An isoleucine in ribosome-binding factor A, our target, offers its backbone to a nanobody, which hydrogen-bonds to it through the CDR2 loop. Around that point, the binder's loops and framework spread over neighbouring strands and helices.

Here is the target: MHPYRRADRVAPLIQGEIARMLERGELHDPRLKKITITRVAMTDDLKLAKVYFSLIGVAAEVEEAKKGLASAKGLIKKSIGRNVYLRYVPEVEFHHDKGLEYSQRVDDLIKKIHEQDEHNPENK

Here is the starting nanobody: EVQLVESGGGQVETGGSLRLSCQASGSILYLFLTAWFRQRPGKEREFVATIIGAGGYKTYGSSVKGRFTISRDNAKSTVYLQMNSLKPEDTAVYYCYALKGNQDSWGQGTQVTVSS

Here is the predicted structure of the unmutated complex.
């Protein structure tokens, strides 16, 4: 069933635009290198977009990612204005998506990746 | 649920190269990560390489670093593993893996055999 509310139709477009900026390296901020945009929630009047993100990492990395997104807000809003057909560019808030749980196998993988990440020269 | 299908496995001589592909059923840009694992004969499944997040941060297992390269084509929903300088120790079933939210998914595996 297609969403009838315009907010529900626009939210995925905003999510996609931010994800593509990250993929294309348009946000040149190393604090954002491991984030995923998990969802966007828009107000019914389309004036506010709540952008939810997550990352595989520790609490300090989450805080740094939040700062990186805040620093990039202007560029993100500009890209939304160019590539998402809205009458007005919404205000953007960034929120950490805390509600995800992982299986034991995934937790073991994340631990292994986290350990190798500290020694991986590609991070530089 | 993400469905994953690997291809590109086969037999190759020591020193040779292979490229594995993993086709996902939906967009890979929103996955927390995509990865390759392998299971060598008589061993448990082990990590090979991963791409994390929308920005595509990459990391590798120590035994394959410098020889294998993970990549993706988001428009084709495909993840690749380029395997160079192959050794008999790389003989394994290679599995594609994806994590979406708290839900993991595995491909069926593709056999890679490296002969002496």
């Amino acid at each position: 069933m297609h969403p009838y509310r315009r907010a529900d139709r626009v939210a995925p477009l905003i999510q996609g635009e931010i994800a593509r900026m990250l993929e294309r390296g348009e946000l040149h901020d190393p604090r954002l290198k491991k984030i995923t945009i998990t969802r966007v929630a828009m107000t019914d009047d389309l004036k506010l977009a709540k952008v939810y993100f997550s990352l595989i990492g520790v609490a300090a990395e989450v805080e740094e990612a939040k700062k990186g997104l805040a620093s990039a807000k202007g560029l993100i809003k500009k890209s939304i204005g160019r590539n998402v057909y809205l009458r007005y560019v919404p205000e953007v808030e960034f929120h950490h998506d805390k509600g995800l749980e992982y299986s034991q196998r995934v937790d073991d993988l994340i631990k292994k990746i986290h350990e190798q990440d500290e020694h991986n020269p590609e991070n530089k | 649920e993400v469905q994953l299908v690997e291809s590109g496995g086969g037999q190759v001589e020591t020193g040779g190269s292979l490229r594995l592909s993993c086709q996902a059923s939906g967009s890979i840009l929103y996955l927390f990560l995509t990865a390759w694992f392998r299971q060598r004969p008589g061993k448990e499944r082990e990590f090979v390489a991963t791409i994390i997040g929308a920005g595509g941060y990459k990391t590798y297992g120590s035994s394959v670093k410098g020889r294998f390269t993970i990549s993706r084509d988001n428009a084709k929903s495909t993840v690749y593993l380029q395997m160079n300088s192959l050794k008999p120790e790389d003989t394994a079933v290679y599995y594609c893996y994806a994590l979406k939210g708290n839900q993991d998914s595995w491909g069926q595996g593709t056999q890679v055999t490296v002969s002496s």

Numbering runs sequentially along each chain, without an antibody scheme. All structures and binding effects here are computed rather than measured, so they may be mistaken. Each mutant is compared with the best design so far, the parent sequence.

We begin in the binder's CDR3 with asparagine 102 to lysine, which ranks about level with the parent sequence. The asparagine rests against the target's Glu101, and the longer lysine also reaches Leu100. No salt bridge appears despite the opposite charges, and we keep asparagine.

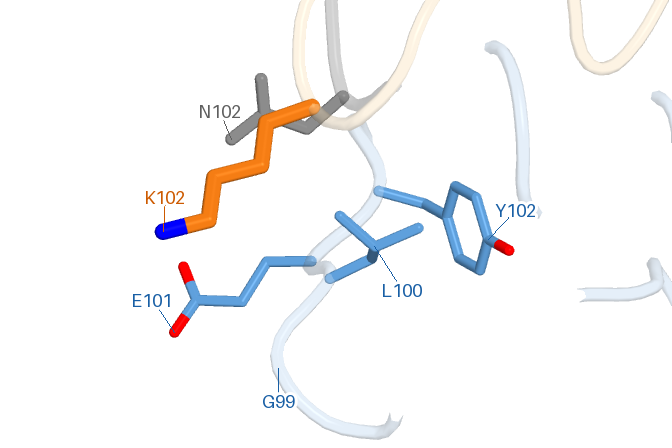
Asparagine 102 (gray) to lysine (orange), with target residues including Leu100 and Glu101 in blue. Throughout, dashed lines are the polar contacts of just the one model drawn; the text counts only contacts that most of the models share.

Tyrosine 30 to arginine, in CDR1, scores far below the parent sequence. The tyrosine lies along a target helix, over Gln15, Gly16 and Ala19. The arginine mutant cannot be placed reliably, so we can only infer that this patch suits a ring better than a flexible, charged chain.

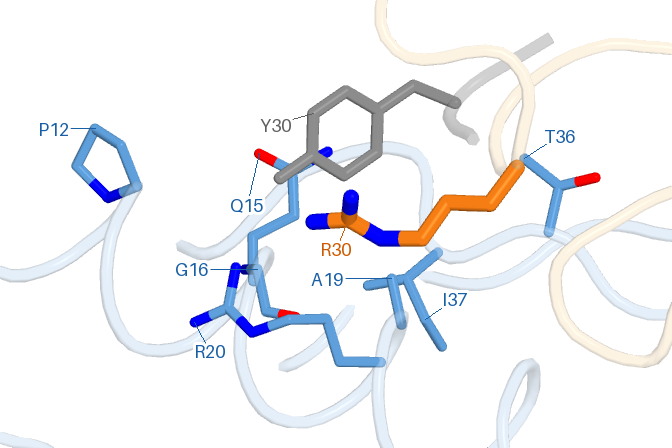
Tyrosine 30 to arginine, overlaid on the parent's pose, beside target Gln15, Gly16 and Ala19.

Now two substitutions together: glycine 55 to alanine in CDR2 and aspartate 104 to threonine in CDR3. This mutant ranks higher and becomes the parent sequence. Where glycine only grazes the target, alanine settles against its Leu22 and Lys33. Thr104 sheds a charge but makes no lasting contact, and the binder's Trp106 leaves the target's Arg105. Either substitution could account for the gain.

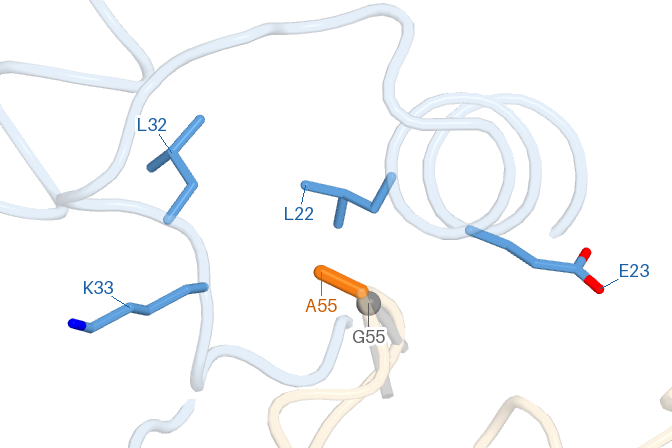
Glycine 55 to alanine, with target Leu22, Glu23, Leu32 and Lys33.

With glycine 53 to glutamine, the nanobody is predicted to bind far worse. This CDR2 glycine skims the target's Lys34, Ile35 and Thr36, right beside the backbone hydrogen bond. Glutamine yields no dependable model of the complex, perhaps because there is no room for it.

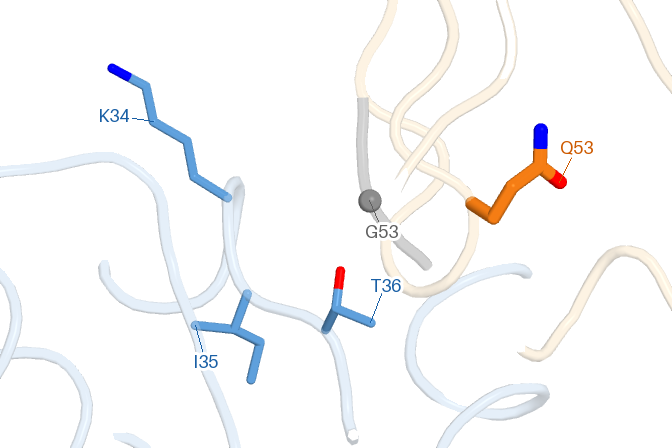
Glycine 53 to glutamine, beside target Lys34, Ile35 and Thr36.

Leucine 31 to isoleucine, in CDR1, ranks lower. Both residues merely brush the target's Thr36, so the effect may be indirect. The binder's Tyr30 and Ala55 lose the target's Ala19 and Leu22, respectively, although Asn102 picks up the target's Leu100.

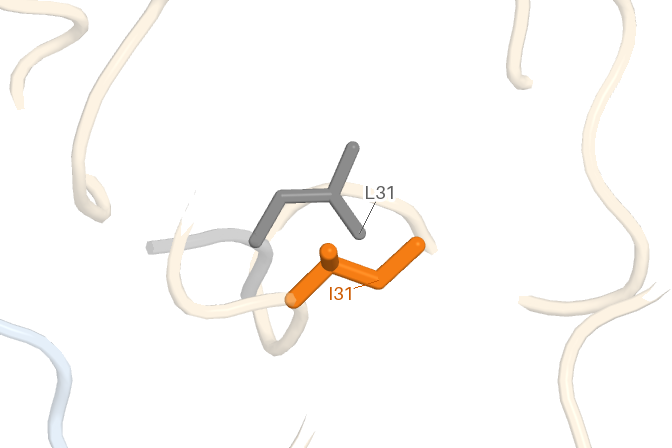
Leucine 31 to isoleucine, with no target residue near enough to draw.

Changing tyrosine 57 to aspartate in CDR2 gives a mutant that scores below the parent sequence. The ring leans on the target's Lys33 and Lys34, while aspartate forms a salt bridge with Lys33 and lets go of Lys34. Charge pairing apparently does not make up for the broader packing.

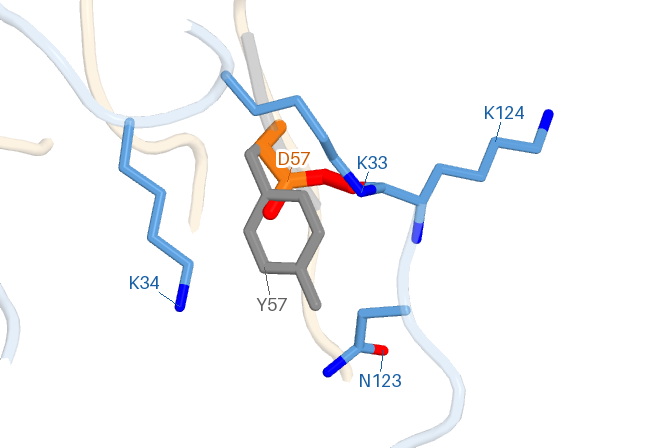
Tyrosine 57 to aspartate, near target Lys33 and Lys34.

Back in CDR1, phenylalanine 32 to isoleucine is predicted to bind better, and we carry it forward. Phenylalanine touches the target's Thr36, Thr38, Ser54 and Tyr102, whereas isoleucine sits against Ser54 and Ile56. The whole binder shifts: Phe47 meets target Lys112, Tyr57 meets target Asn123, Ala55 leaves target Leu22, and Arg45 nears the like-charged target Arg105. The smaller, branched side chain may allow a better overall fit.

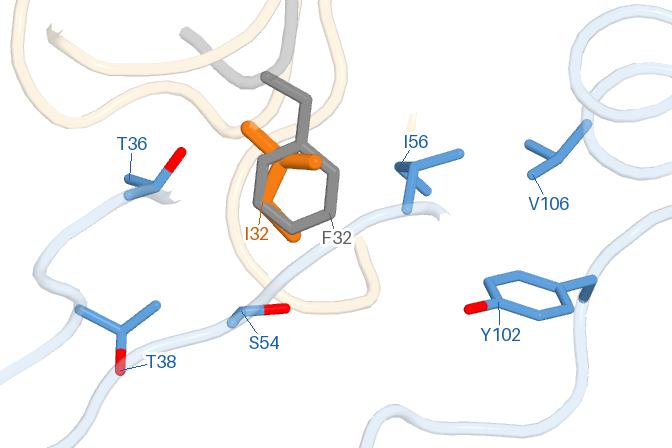
Phenylalanine 32 to isoleucine, among target Thr36, Thr38, Ser54, Ile56 and Tyr102.

Glycine 53 to methionine ranks far lower. Glycine's light contact with the target's Lys34 to Thr36 gives way to a complex with no reliable arrangement. A flexible hydrophobic chain seems no easier to accommodate than a polar one.

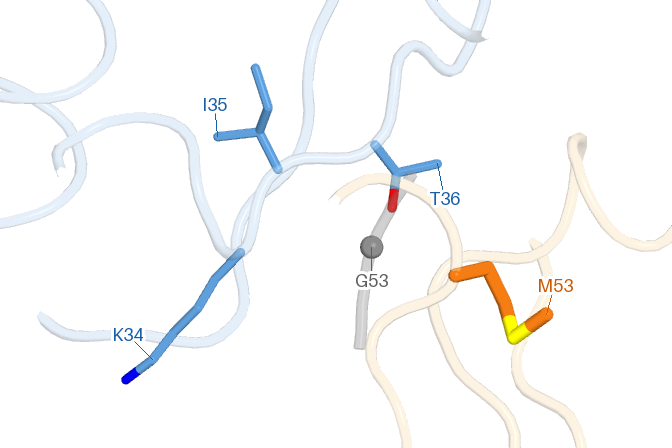
Glycine 53 to methionine, overlaid on the parent's pose, beside target Lys34, Ile35 and Thr36.

Next door, alanine 54 to leucine scores far below the parent sequence. This alanine makes the backbone hydrogen bond to the target's Ile35 and nestles against Ala19 and Leu22. Leucine keeps all that and adds Thr36 and Ile37, but the binder's Tyr30 loses target Gly16 and Tyr57 loses target Asn123. The added bulk may disturb how the loops sit.

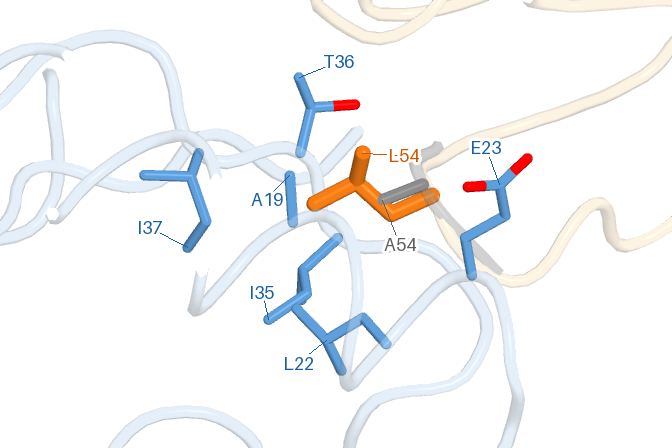
Alanine 54 to leucine, among target Ala19, Leu22, Ile35, Thr36 and Ile37.

Threonine 104 to serine leaves the ranking essentially unchanged, so threonine stays. Both hardly reach the target's Val106, which may be why the missing methyl group matters little.

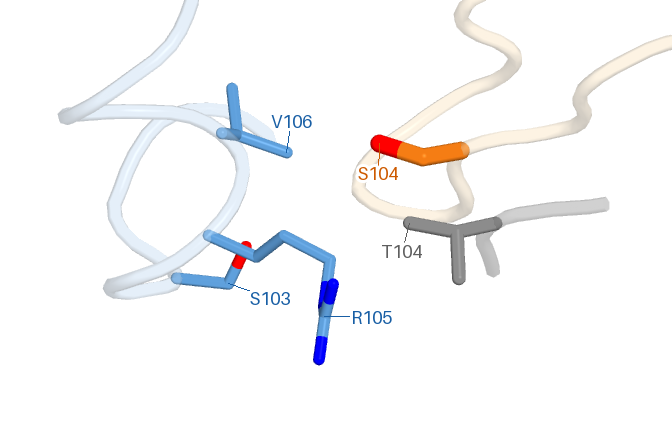
Threonine 104 to serine, near target Ser103, Arg105 and Val106.

What about tyrosine 30 to tryptophan? It is predicted to bind worse. The larger ring covers the same target residues, Gln15, Gly16 and Ala19, so the contacts do not explain the drop.

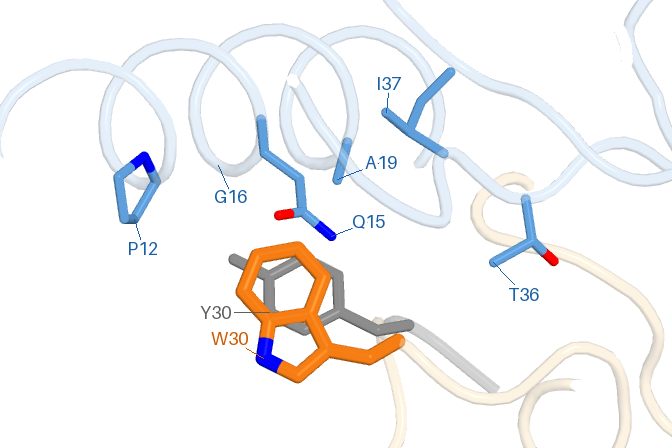
Tyrosine 30 to tryptophan, with target Gln15, Gly16 and Ala19.

At the same position, tyrosine 30 to lysine ranks lower. Lysine retains the target's Gln15 but uncovers Gly16 and Ala19, and the binder's Phe47 and Tyr57 also lose contacts. Those small helix residues plausibly make a shallow surface that a flat ring covers better.

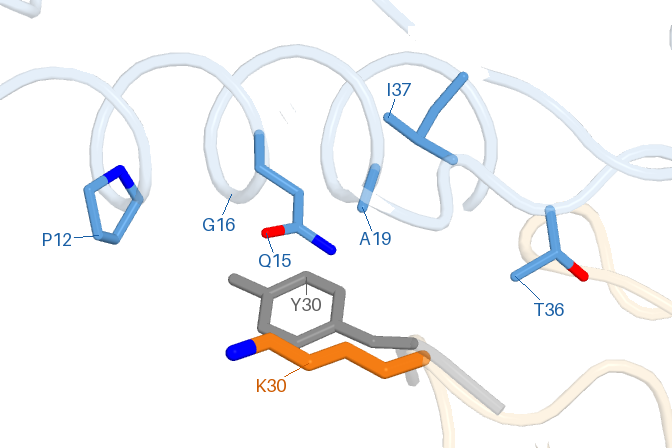
Tyrosine 30 to lysine, with target Gln15, Gly16 and Ala19.

Take glycine 53 to serine: the mutant scores far below the parent sequence. Unlike glycine, serine presses on the target's Lys34 and Ile35 and hydrogen-bonds to the Lys33 backbone. Meanwhile, the binder's Ile52 loses target Lys34, and Tyr57 loses its hydrogen bond to target Asp117. Even a small side chain is costly, suggesting that the loop needs glycine's size or backbone freedom.

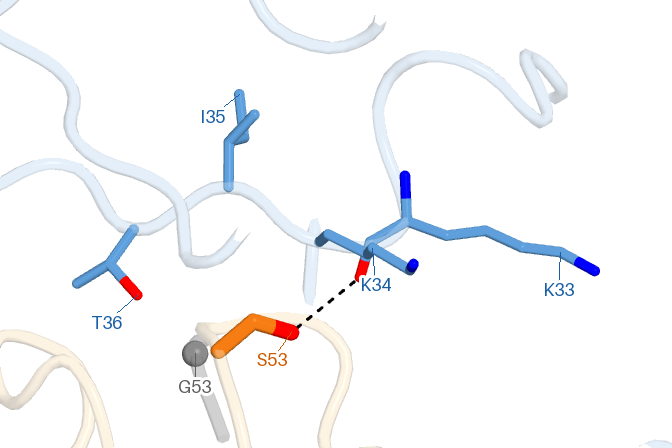
Glycine 53 to serine, beside target Lys33, Lys34, Ile35 and Thr36.

Combining tyrosine 30 to phenylalanine with isoleucine 32 to serine gives a mutant that ranks lower. Phe30 preserves tyrosine's helix contacts, while Ser32 keeps the target's Ile56 but loses Ser54, and framework contacts rearrange. Reduced hydrophobic packing at position 32 is a plausible cause, but we cannot separate it from the loss of tyrosine's hydroxyl.

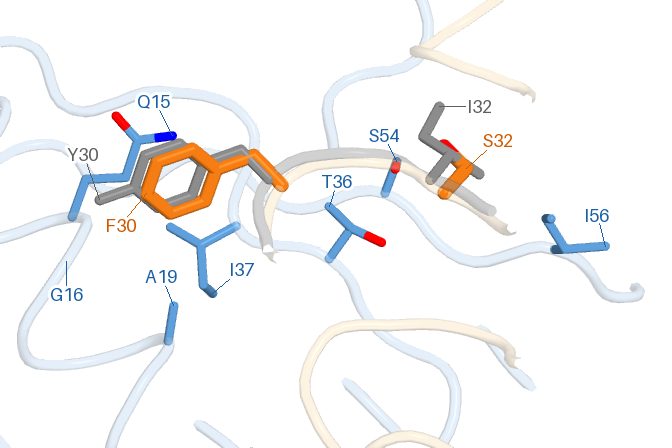
Tyrosine 30 to phenylalanine and isoleucine 32 to serine, with target Gln15, Ala19, Ser54 and Ile56.

In CDR3, leucine 99 to glycine is predicted to bind far worse. Leucine lies against the target's Val106, and without it no trustworthy pose emerges. Glycine may both remove hydrophobic contact and loosen the loop.

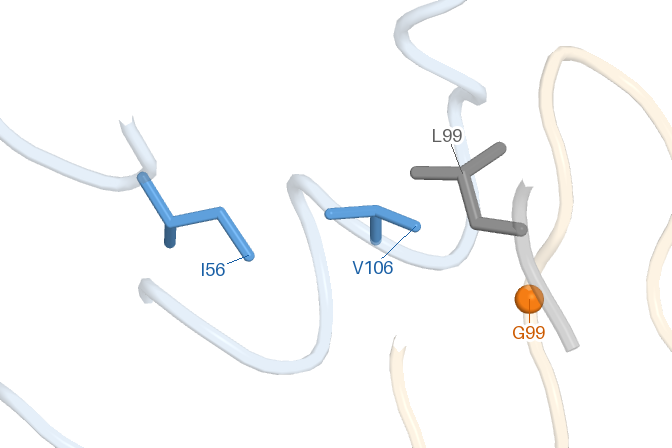
Leucine 99 to glycine, near target Ile56 and Val106.

Isoleucine 52 to glutamine, in CDR2, scores above the parent sequence and is carried forward. Isoleucine contacts the target's Lys34 and Ile113. Glutamine keeps Lys34, trades Ile113 for Ile56, and hydrogen-bonds to the Ile56 backbone. That bond, which a hydrocarbon side chain cannot make, may explain the gain, although the binder's Ile32 and Phe47 also change partners.

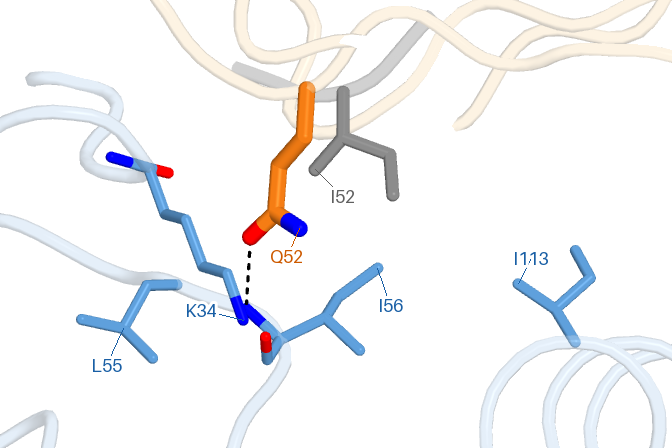
Isoleucine 52 to glutamine, among target Lys34, Leu55, Ile56 and Ile113.

With leucine 29 to isoleucine in CDR1, predicted binding is about the same. The target's Ala19 stays in contact and Glu23 drops away, apparently at little cost. We retain leucine.

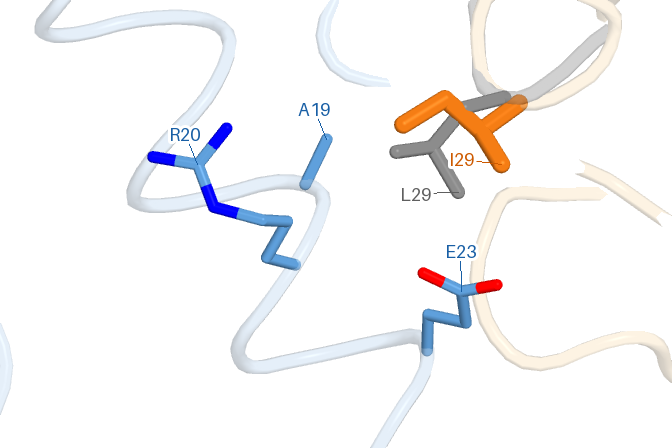
Leucine 29 to isoleucine, beside target Ala19, Arg20 and Glu23.

Glycine 56 to tyrosine, in CDR2, ranks lower. Glycine scarcely meets the target's Lys33, whereas tyrosine lies against Glu23 and hydrogen-bonds to it. However, the binder's Ala54 loses target Ala19, so the new contact may come at the expense of the loop's fit.

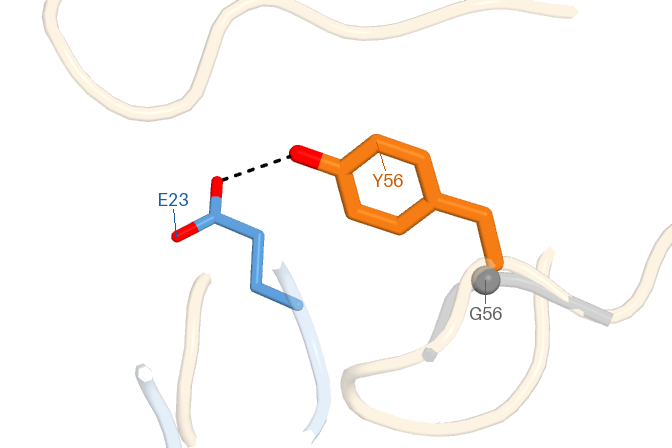
Glycine 56 to tyrosine, with target Glu23.

Tyrosine 57 to phenylalanine scores on a par with the parent sequence, which stays as it is. The ring still rests on the target's Lys33 and Lys34, and now also on Asn123 and Lys124. The hydroxyl appears dispensable.

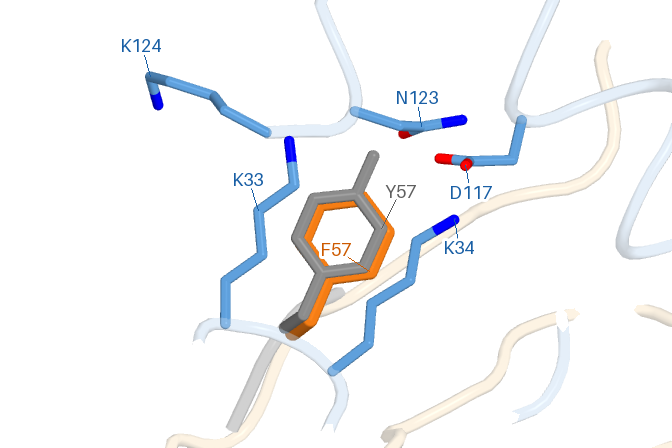
Tyrosine 57 to phenylalanine, near target Lys33, Lys34, Asn123 and Lys124.

The best design therefore carries phenylalanine 32 to isoleucine, isoleucine 52 to glutamine, glycine 55 to alanine and aspartate 104 to threonine. It ranks far higher than the start, and its interface is modelled with confidence.

Here is its sequence: EVQLVESGGGQVETGGSLRLSCQASGSILYLILTAWFRQRPGKEREFVATIQGAAGYKTYGSSVKGRFTISRDNAKSTVYLQMNSLKPEDTAVYYCYALKGNQTSWGQGTQVTVSS

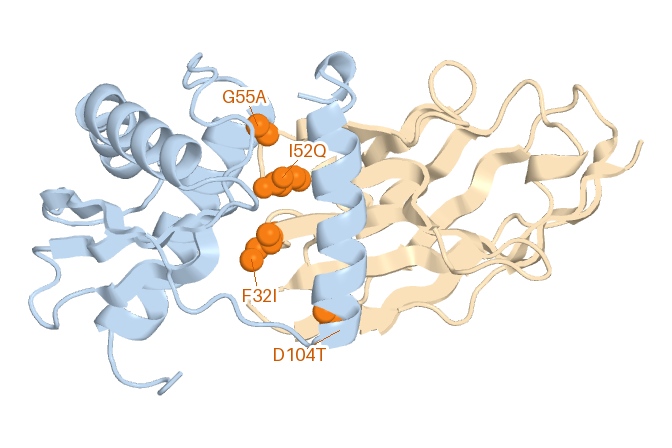
The final complex, with the target pale blue, the binder pale orange and the substituted side chains as orange spheres.

So what does this target want from a binder? The predictions favor a compact CDR2, with Gly53 intact and a small Ala54 bonded to the backbone of target Ile35. They favor glutamine at 52, reaching the backbone of target Ile56, and an aromatic ring at 57 against target Lys33 and Lys34. In CDR1, they prefer tyrosine at 30 over the helix and isoleucine at 32 beside target Ile56. The binder's Ala55 and Thr104 are supported only as a pair, and its Leu99 looks worth keeping, although it is not among the final model's contacts. Framework Phe37, Phe47 and Trp106 cover the target helix bearing Leu109 and Ile113, but remain untested.

The predictions argue against adding a side chain at binder position 53, bulk at 54 or 56, positive charge at 30, aspartate at 57 or glycine at 99. Several of those substitutions create new contacts and still rank lower, so judge each by what happens across the whole interface.